# A nanobody against bacterial DNA primase

A phenylalanine in a loop, flanked by strands that carry a tyrosine and a histidine, marks this site on the DNA primase of Eubacteriales bacteria. The binder is a nanobody of 112 residues. Every structure and change in binding described here comes from a computer model, and none is measured.

Target, possibly a single domain of the enzyme: MNLFQNVKYGVNCREAAERYGVSINRQGKALCPFHNDRHPSLYVADDHFYCFACGAHGDVIDFAANFFDLPLYEAAQRLAADFGVDAKPAADKGSS

Starting nanobody: EVQLVESGGGLVQAGGSLRLSCVASGIISDDAALAWYRQPPGNERDWVATIVEDETYYADSVKGRFTVSRDNAKNTLYLQMNSLEPEDTATYYCWDAENRIWGQGTLVTVSS

Here is the predicted structure of the unmutated complex.
């Protein structure tokens, strides 16, 4: 398994968002950190997120990349370190 | 399996109105967020409006002119577009946020 797969399937998107300071209510909604709004407009599921008010969306790696303003590889490394996931680099063969 | 099919697009003159429909061919959760996006020619996809449960949200550029609604009995999402302007010209897509499924789009052209 490579870094992206290990992080995508090993890190819960809701838990990551909460770790980084996003308070998610029982309906899975939160104040969106990507635009300035007082209404909870960010939906955060286990494997993806979506903002109703600005349209931002993606998986947990996309969340971290946008949240920390990082390239995807570095965002995945950050998540792997924060959540104790194996941080192997992407496979060199490029098979999928 | 859910599939989304948009309809109702066409050519309309500035100031006119159109009503878009998005019919789902499968079961959509009552609490699923359903949204309209649009992609103007040569530009990126822009968010337009969302309905989730009984709440509606709109991009600033369409607020007051567009109304999103849903009919759960018909598995249909609607977008009523009033006071259309040439910059509203785009392919309009409906989107199911939970299943991450897009429709194929319906073209709206607003002539000046």
């Amino acid at each position: 398994m490579n870094l992206f797969q290990n992080v995508k399937y090993g890190v819960n998107c809701r838990e990551a968002a909460e770790r980084y300071g996003v308070s998610i209510n029982r309906q899975g909604k939160a104040l969106c950190p990507f635009h300035n709004d007082r209404h909870p407009s960010l939906y955060v599921a286990d494997d993806h997120f979506y903002c109703f008010a600005c349209g931002a969306h993606g998986d947990v790696i996309d969340f971290a990349a946008n949240f920390f303003d990082l390239p995807l590889y570095e965002a995945a490394q950050r998540l792997a370190a924060d959540f104790g996931v194996d941080a192997k680099p992407a496979a060199d063969k490029g098979s999928s | 399996e859910v599939q989304l099919v948009e309809s109702g697009g066409g050519l309309v003159q500035a100031g006119g109105s159109l009503r878009l429909s998005c019919v789902a061919s499968g079961i959509i959760s009552d609490d699923a967020a359903l949204a309209w996006y649009r992609q103007p020619p040569g530009n990126e996809r822009d968010w337009v409006a969302t309905i989730v449960e009984d709440e509606t949200y709109y991009a600033d550029s369409v607020k007051g002119r567009f109304t999103v609604s849903r009919d759960n009995a018909k598995n249909t999402l609607y977008l009523q577009m009033n006071s259309l302007e040439p910059e509203d010209t785009a392919t309009y897509y409906c989107w199911d946020a939970e299943n991450r499924i897009w429709g194929q789009g319906t073209l709206v052209t607003v002539s000046s």

Residues are numbered sequentially along each chain, with no antibody numbering scheme. Each mutant is built on the running best, initially the starting nanobody, and compared with it.

## 1. A33D

True or false: the A33D mutant is predicted to bind less tightly than the running best. True, it is expected to bind less tightly.

The binder's Ala33, in CDR1, rests against target Phe52. With aspartate there, the model cannot place the nanobody reliably. A charge probably sits poorly beside that nonpolar ring.

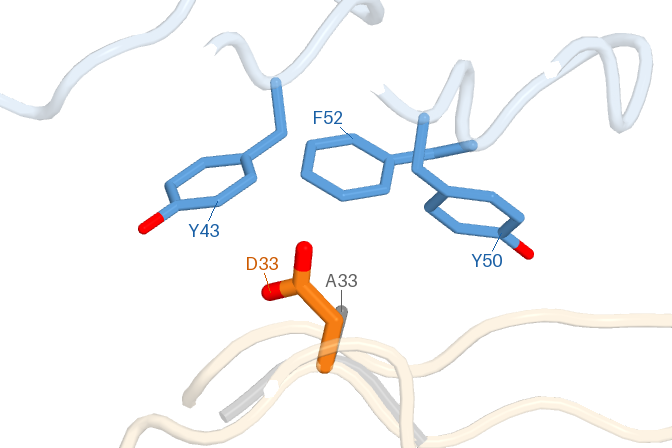
A33D laid onto the earlier pose near target Tyr43, Tyr50 and Phe52, with the old side chain gray, the new one orange and target residues blue. Throughout, dashed lines are the polar contacts of just the one model drawn; a bond that most other predictions lack is treated as absent in the text.

## 2. Y57N and R100L

After Y57N and R100L, how well is this binder predicted to bind? Probably less well than before.

The binder's Tyr57 (CDR2) lies against target His39 and Phe52, while its Arg100 (CDR3) forms a salt bridge with target Asp47 and touches His48. The mutant gives up both a ring and a charge, and its pose becomes uncertain. Either loss could be responsible.

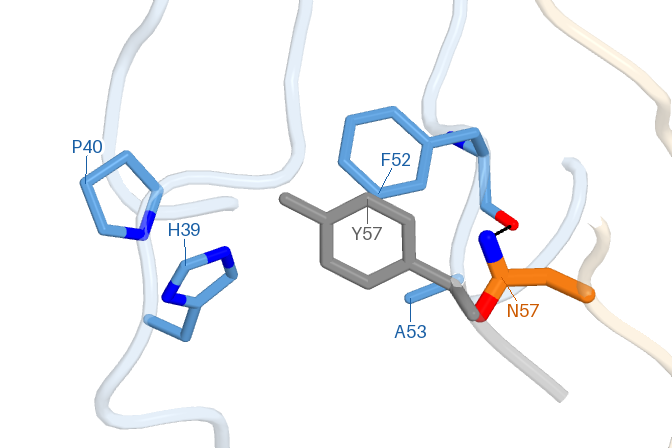
Y57N near target His39, Pro40, Phe52 and Ala53.

## 3. A35V and R100L

If I introduce A35V and R100L, does predicted binding go down? Yes, it drops.

The binder's Ala35, in CDR1, has no lasting contact with the target, and leucine at binder position 100 cannot pair with target Asp47. No dependable pose emerges. The recurrence of R100L makes it a suspect, though valine might also crowd its neighbors.

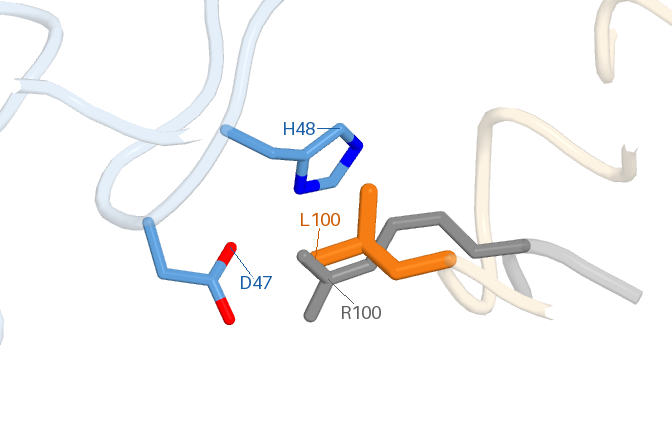
R100L near target Asp47 and His48.

## 4. T50R and R100K

True or false: the mutant with T50R and R100K is predicted to bind less tightly than the running best. True, the prediction is weaker binding.

The binder's Thr50, in CDR2, touches target Phe52 and hydrogen-bonds to its backbone. The mutant finds no convincing placement. Lysine keeps the charge at binder position 100, so the likelier problem is a long arginine in threonine's space, although the replacements are not tested apart.

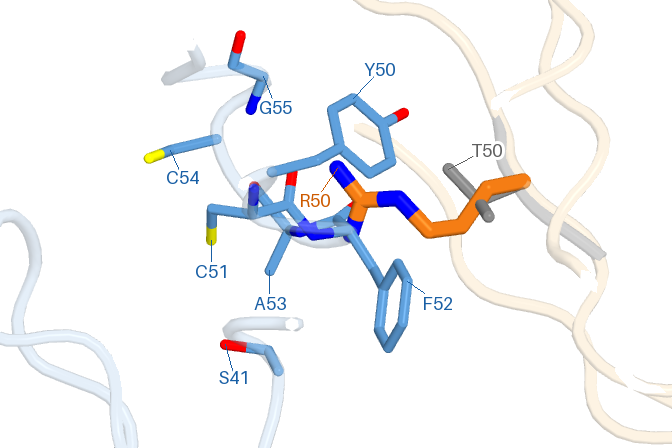
T50R laid onto the earlier pose near target Tyr50, Cys51, Phe52 and Ala53.

## 5. E55Y

After E55Y, how well is this binder expected to bind? Probably less well than before.

The binder's Glu55, in CDR2, only grazes target Lys29, yet tyrosine leaves the complex without a trustworthy pose. So light a contact hardly explains this. Attraction between the opposite charges may matter, or the ring may disturb the loop.

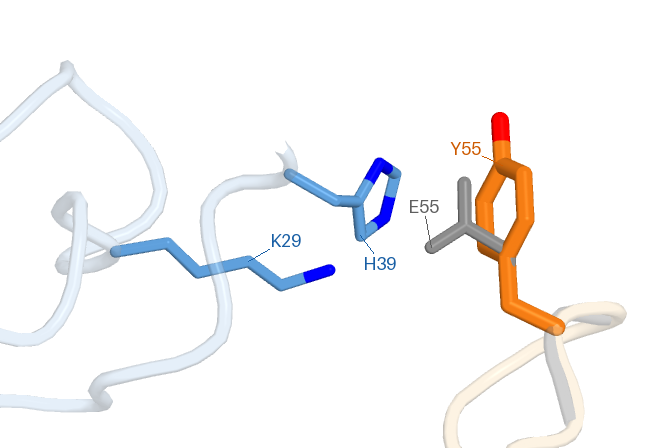
E55Y laid onto the earlier pose near target Lys29 and His39.

## 6. E55Y and Y57S

If I combine E55Y with Y57S, does predicted binding go down? Yes, it falls.

Serine removes the binder's ring from beside target His39 and Phe52, and the new tyrosine nearby evidently does not compensate. The pose is again unresolved. Since E55Y has that effect alone, this says little about serine.

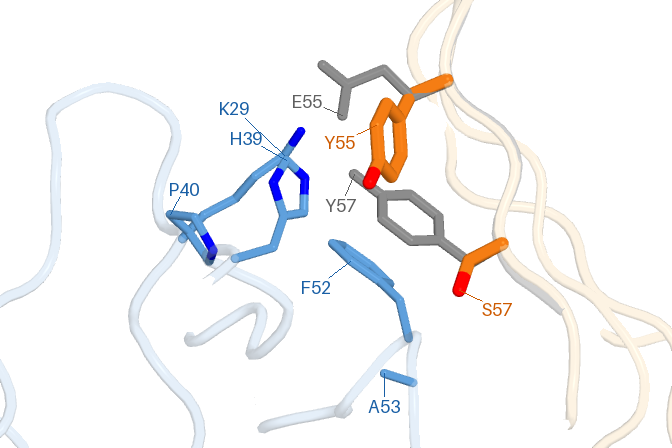
Y57S and E55Y laid onto the earlier pose near target Lys29, His39, Phe52 and Ala53.

## 7. D31T and V52Y

True or false: the mutant with D31T and V52Y is predicted to bind less tightly than the running best. False; it is expected to bind more tightly.

Binder position 31, in CDR1, has no persistent target contact as aspartate or threonine. In CDR2, the binder's Tyr52 meets target Phe52 as valine did, but offers a broad aromatic surface. That is a plausible source of the gain, though D31T may contribute. Both replacements enter the running best.

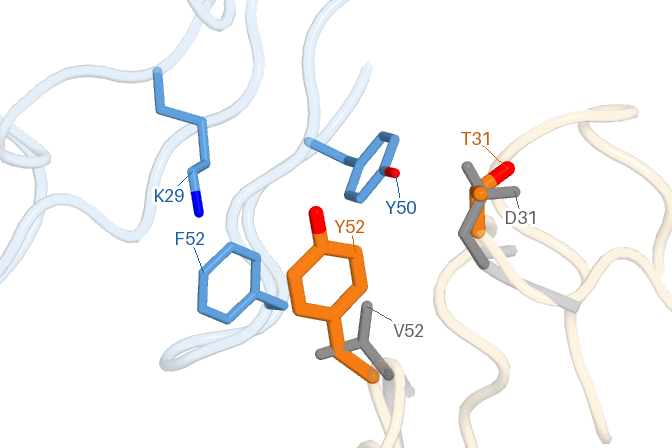
V52Y and D31T near target Lys29, Tyr50 and Phe52, with the old binder laid onto the new pose.

## 8. Y57E and W95Y

After Y57E and W95Y, how well is this binder predicted to bind? Probably less well than before.

The binder's Tyr57 now lies against target Phe52 and Ala53. Glutamate keeps those contacts but brings charge to a nonpolar patch. In CDR3, the binder's Trp95 covers target Tyr50 and His57, whereas tyrosine only brushes His57. Binder Thr50 regains its hydrogen bond to the target backbone, absent in the running best, but this apparently cannot offset the poorer packing.

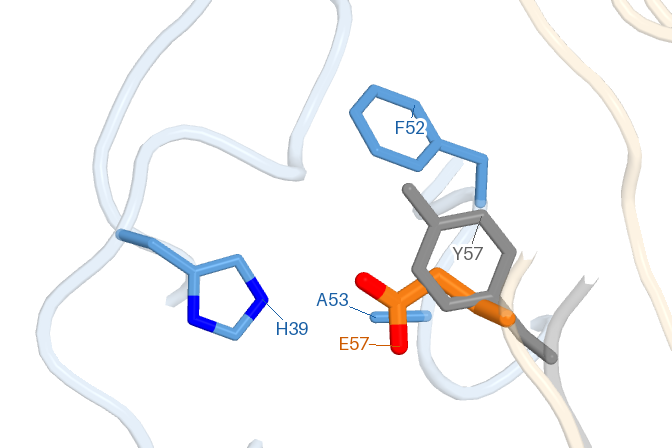
Y57E near target His39, Phe52 and Ala53.

## 9. T50S and N99R

If I introduce T50S and N99R, does predicted binding go down? No, it goes up.

The binder's Ser50 touches target Phe52 and hydrogen-bonds to its backbone, where threonine in the running best only touches it. Dropping a methyl group may let the hydroxyl align better. Binder position 99, in CDR3, holds no regular target contact before or after, but an indirect effect remains possible. Both replacements are carried forward.

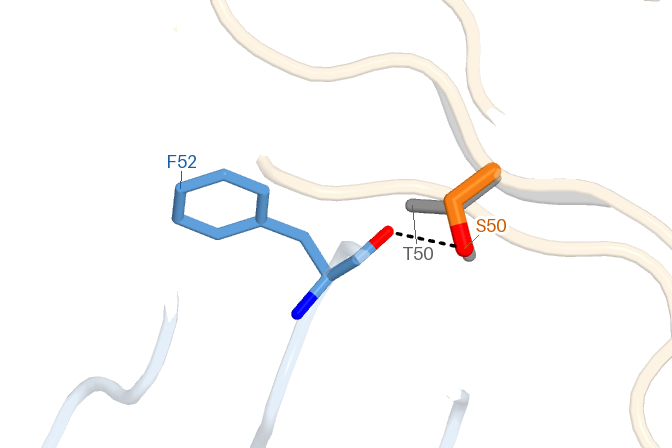
T50S beside target Phe52.

## 10. Y52D

True or false: the Y52D mutant is predicted to bind less tightly than the running best. True, and by a large margin.

The binder's Asp52 gains a salt bridge with target Lys29 and still touches target Phe52. A small carboxylate covers a ring poorly, however, and exposed salt bridges often add little because water competes for both charges. The lost aromatic surface seems to be worth much more.

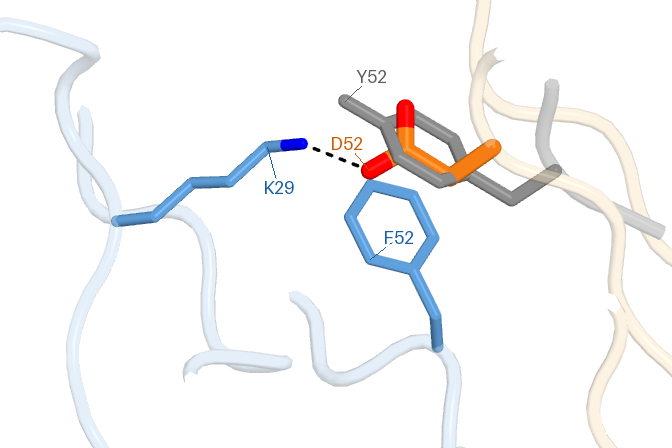
Y52D near target Lys29 and Phe52.

## 11. A97Y

After A97Y, how well is this binder expected to bind? Probably far better than before.

The binder's Ala97, in CDR3, reaches only target Tyr50. Tyrosine extends across target Tyr50, Phe52, Gly55 and His57, apparently filling space that alanine leaves empty. The neighboring binder Glu98 also comes to rest on target Tyr50 and hydrogen-bonds to it. This mutant becomes the running best.

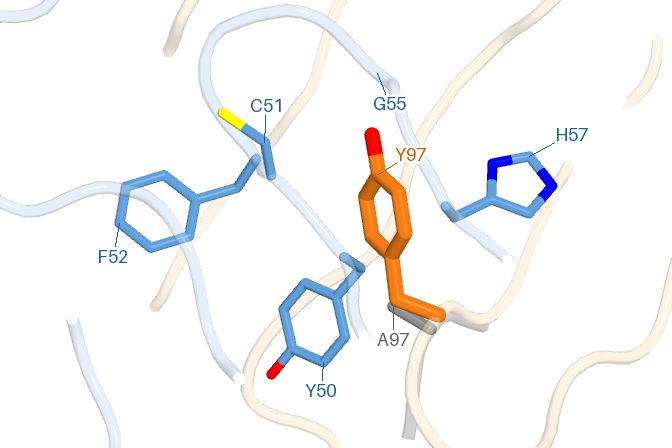
A97Y among target Tyr50, Cys51, Phe52, Gly55 and His57.

## 12. S50P and R100N

If I introduce S50P and R100N, does predicted binding go down? Yes, it drops sharply.

Proline lacks the hydroxyl with which the binder's Ser50 can bond to the backbone of target Phe52, and it may distort the binder's own backbone. Asparagine shortens the binder's Arg100, which by now touches target His48 without its earlier salt bridge. The model settles on no clear pose, and both replacements may contribute.

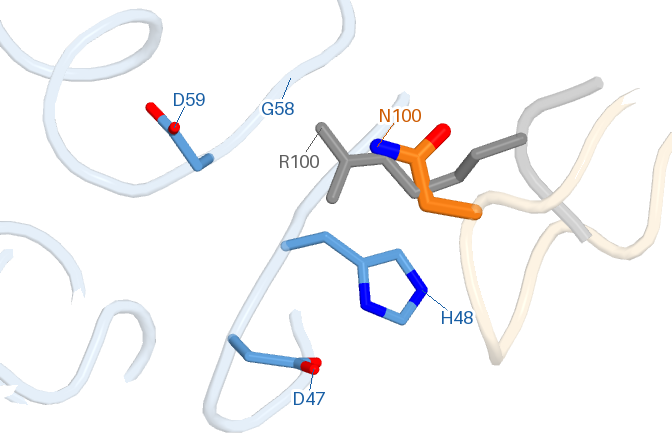
R100N near target Asp47, His48, Gly58 and Asp59.

## 13. Y57F and E98D

True or false: the mutant with Y57F and E98D is predicted to bind less tightly than the running best. False; modelled binding is roughly equal.

The binder's Phe57 keeps the contacts with target Phe52 and Ala53, suggesting that tyrosine's hydroxyl is dispensable. Its Asp98 still hydrogen-bonds to target Tyr50 but no longer packs against it, and its Tyr97 loses touch with target Gly55. The running best stays unchanged.

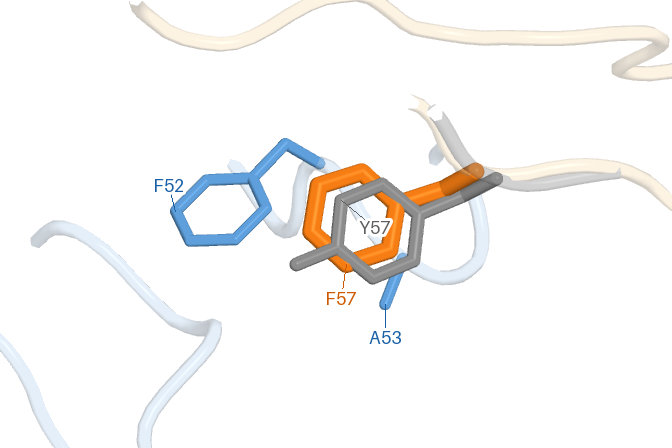
Y57F beside target Phe52 and Ala53.

## 14. Y97P

After Y97P, how well is this binder predicted to bind? Probably less well than before.

Proline at binder position 97 keeps target Tyr50 but gives up Phe52, Gly55 and His57. It reaches no further than alanine did, which supports the idea that this position benefits from a large ring.

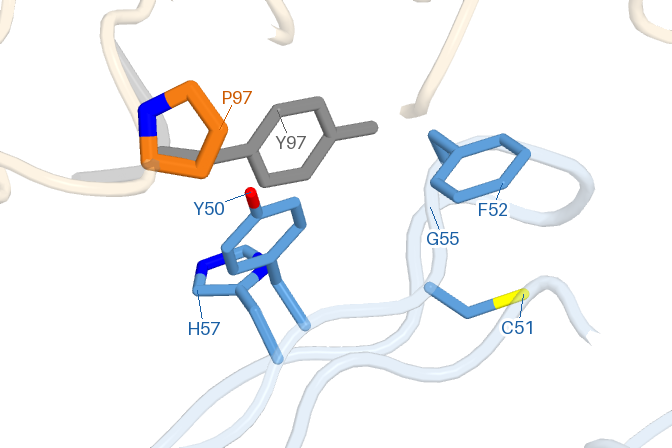
Y97P among target Tyr50, Cys51, Phe52, Gly55 and His57.

## 15. Y57E and W95L

If I introduce Y57E and W95L, does predicted binding go down? Yes, it drops.

The binder's Glu57 still meets target Phe52 and Ala53, and its Leu95 meets target His57 as tryptophan does. Binder Glu55 gains contact with target Phe52, while binder Tyr97 loses target Gly55. These modest shifts explain little. Aromatic surface may be what is missing, but neither replacement is isolated.

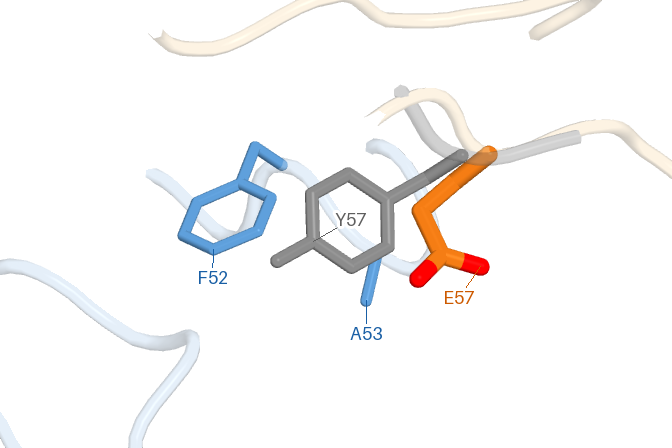
Y57E beside target Phe52 and Ala53.

## 16. Y52R

True or false: the Y52R mutant is predicted to bind less tightly than the running best. True, weaker binding is expected.

The binder's Arg52 still lies against target Phe52 but brings a positive charge close to target Lys29. Repulsion cannot be the whole story at this position, since negative aspartate fares badly too. Both lack tyrosine's uncharged ring.

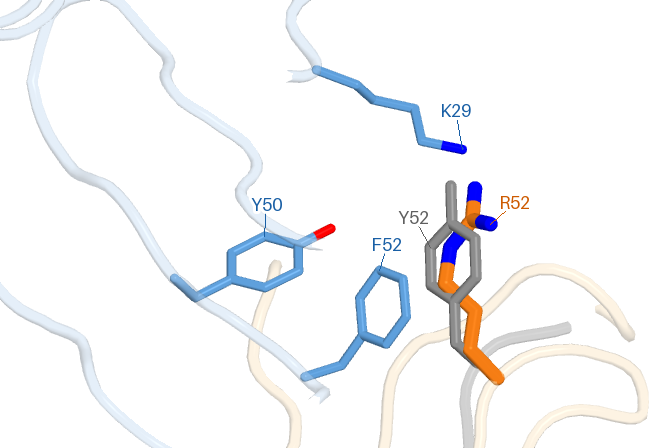
Y52R near target Lys29, Tyr50 and Phe52.

## 17. Y52K and R100N

After Y52K and R100N, how well is this binder expected to bind? Probably far less well than before.

The binder's Lys52 touches target Tyr43 as well as Phe52, while its Asn100 lets go of target His48. The nanobody shifts: its framework Tyr37 leaves target Gly55, and its Tyr97 leaves Gly55 and His57. That loss of packing likely matters, though either replacement could trigger it.

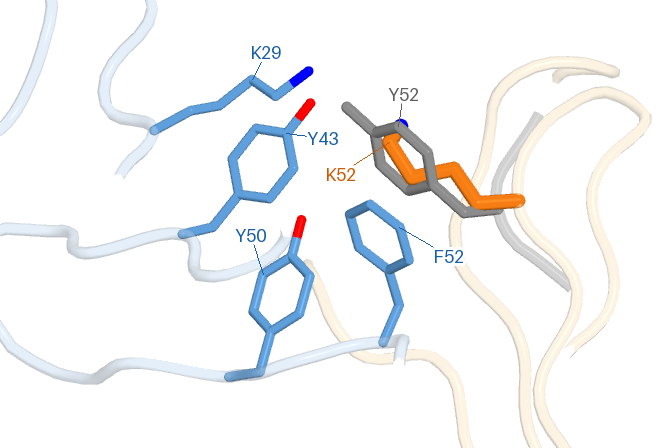
Y52K near target Lys29, Tyr43, Tyr50 and Phe52.

## 18. S50R and Y57F

If I introduce S50R and Y57F, does predicted binding go down? Yes, it falls steeply.

The running best holds target Phe52 with both Ser50 and Tyr57, and the mutant cannot be positioned with any certainty. Y57F was tolerated alongside E98D, so suspicion falls on arginine. As with T50R, it is probably too bulky to fit against the target's backbone.

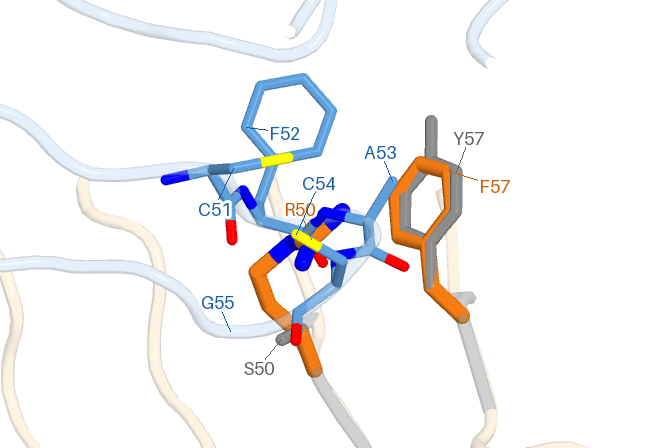
S50R and Y57F laid onto the earlier pose near target Cys51, Phe52, Ala53, Cys54 and Gly55.

## The resulting design

The best design overall is mutant 11, carrying D31T, T50S, V52Y, A97Y and N99R. It is predicted to bind far better than the starting nanobody, and its modelled interface is confident.

Final nanobody: EVQLVESGGGLVQAGGSLRLSCVASGIISDTAALAWYRQPPGNERDWVASIYEDETYYADSVKGRFTVSRDNAKNTLYLQMNSLEPEDTATYYCWDYERRIWGQGTLVTVSS

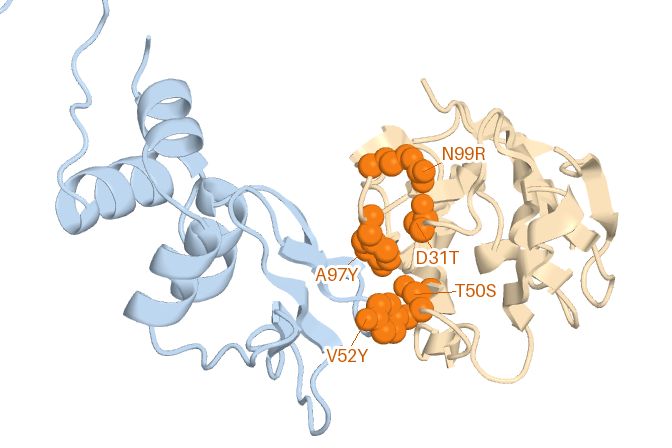
The whole final complex, with the target pale blue, the binder pale orange and side chains that differ from the start as orange spheres.

## What this target wants from a binder

The predictions favor uncharged rings around target Phe52: tyrosine at binder position 52, tyrosine or phenylalanine at 57, and tyrosine at 97, spanning target Tyr50, Phe52, Gly55 and His57. A97Y is the clearest gain from a single replacement. At binder position 50, they favor a small hydroxyl side chain that can bond to the backbone of target Phe52.

The binder's framework also carries the interface. Its Tyr37 hydrogen-bonds to target His57 and the backbone of Gly55, its Trp47 covers target Ala53 through Gly55, and its Trp102 joins CDR3 Trp95 against target His57. At binder position 98, either acidic side chain can hydrogen-bond to target Tyr50.

The predictions disfavor aspartate at binder position 33, tyrosine at 55, proline at 97 and charge at 52, even when it makes a salt bridge. On the weaker evidence of paired replacements, they also disfavor arginine or proline at binder position 50, losing the ring at 57, and replacing Trp95 or Arg100.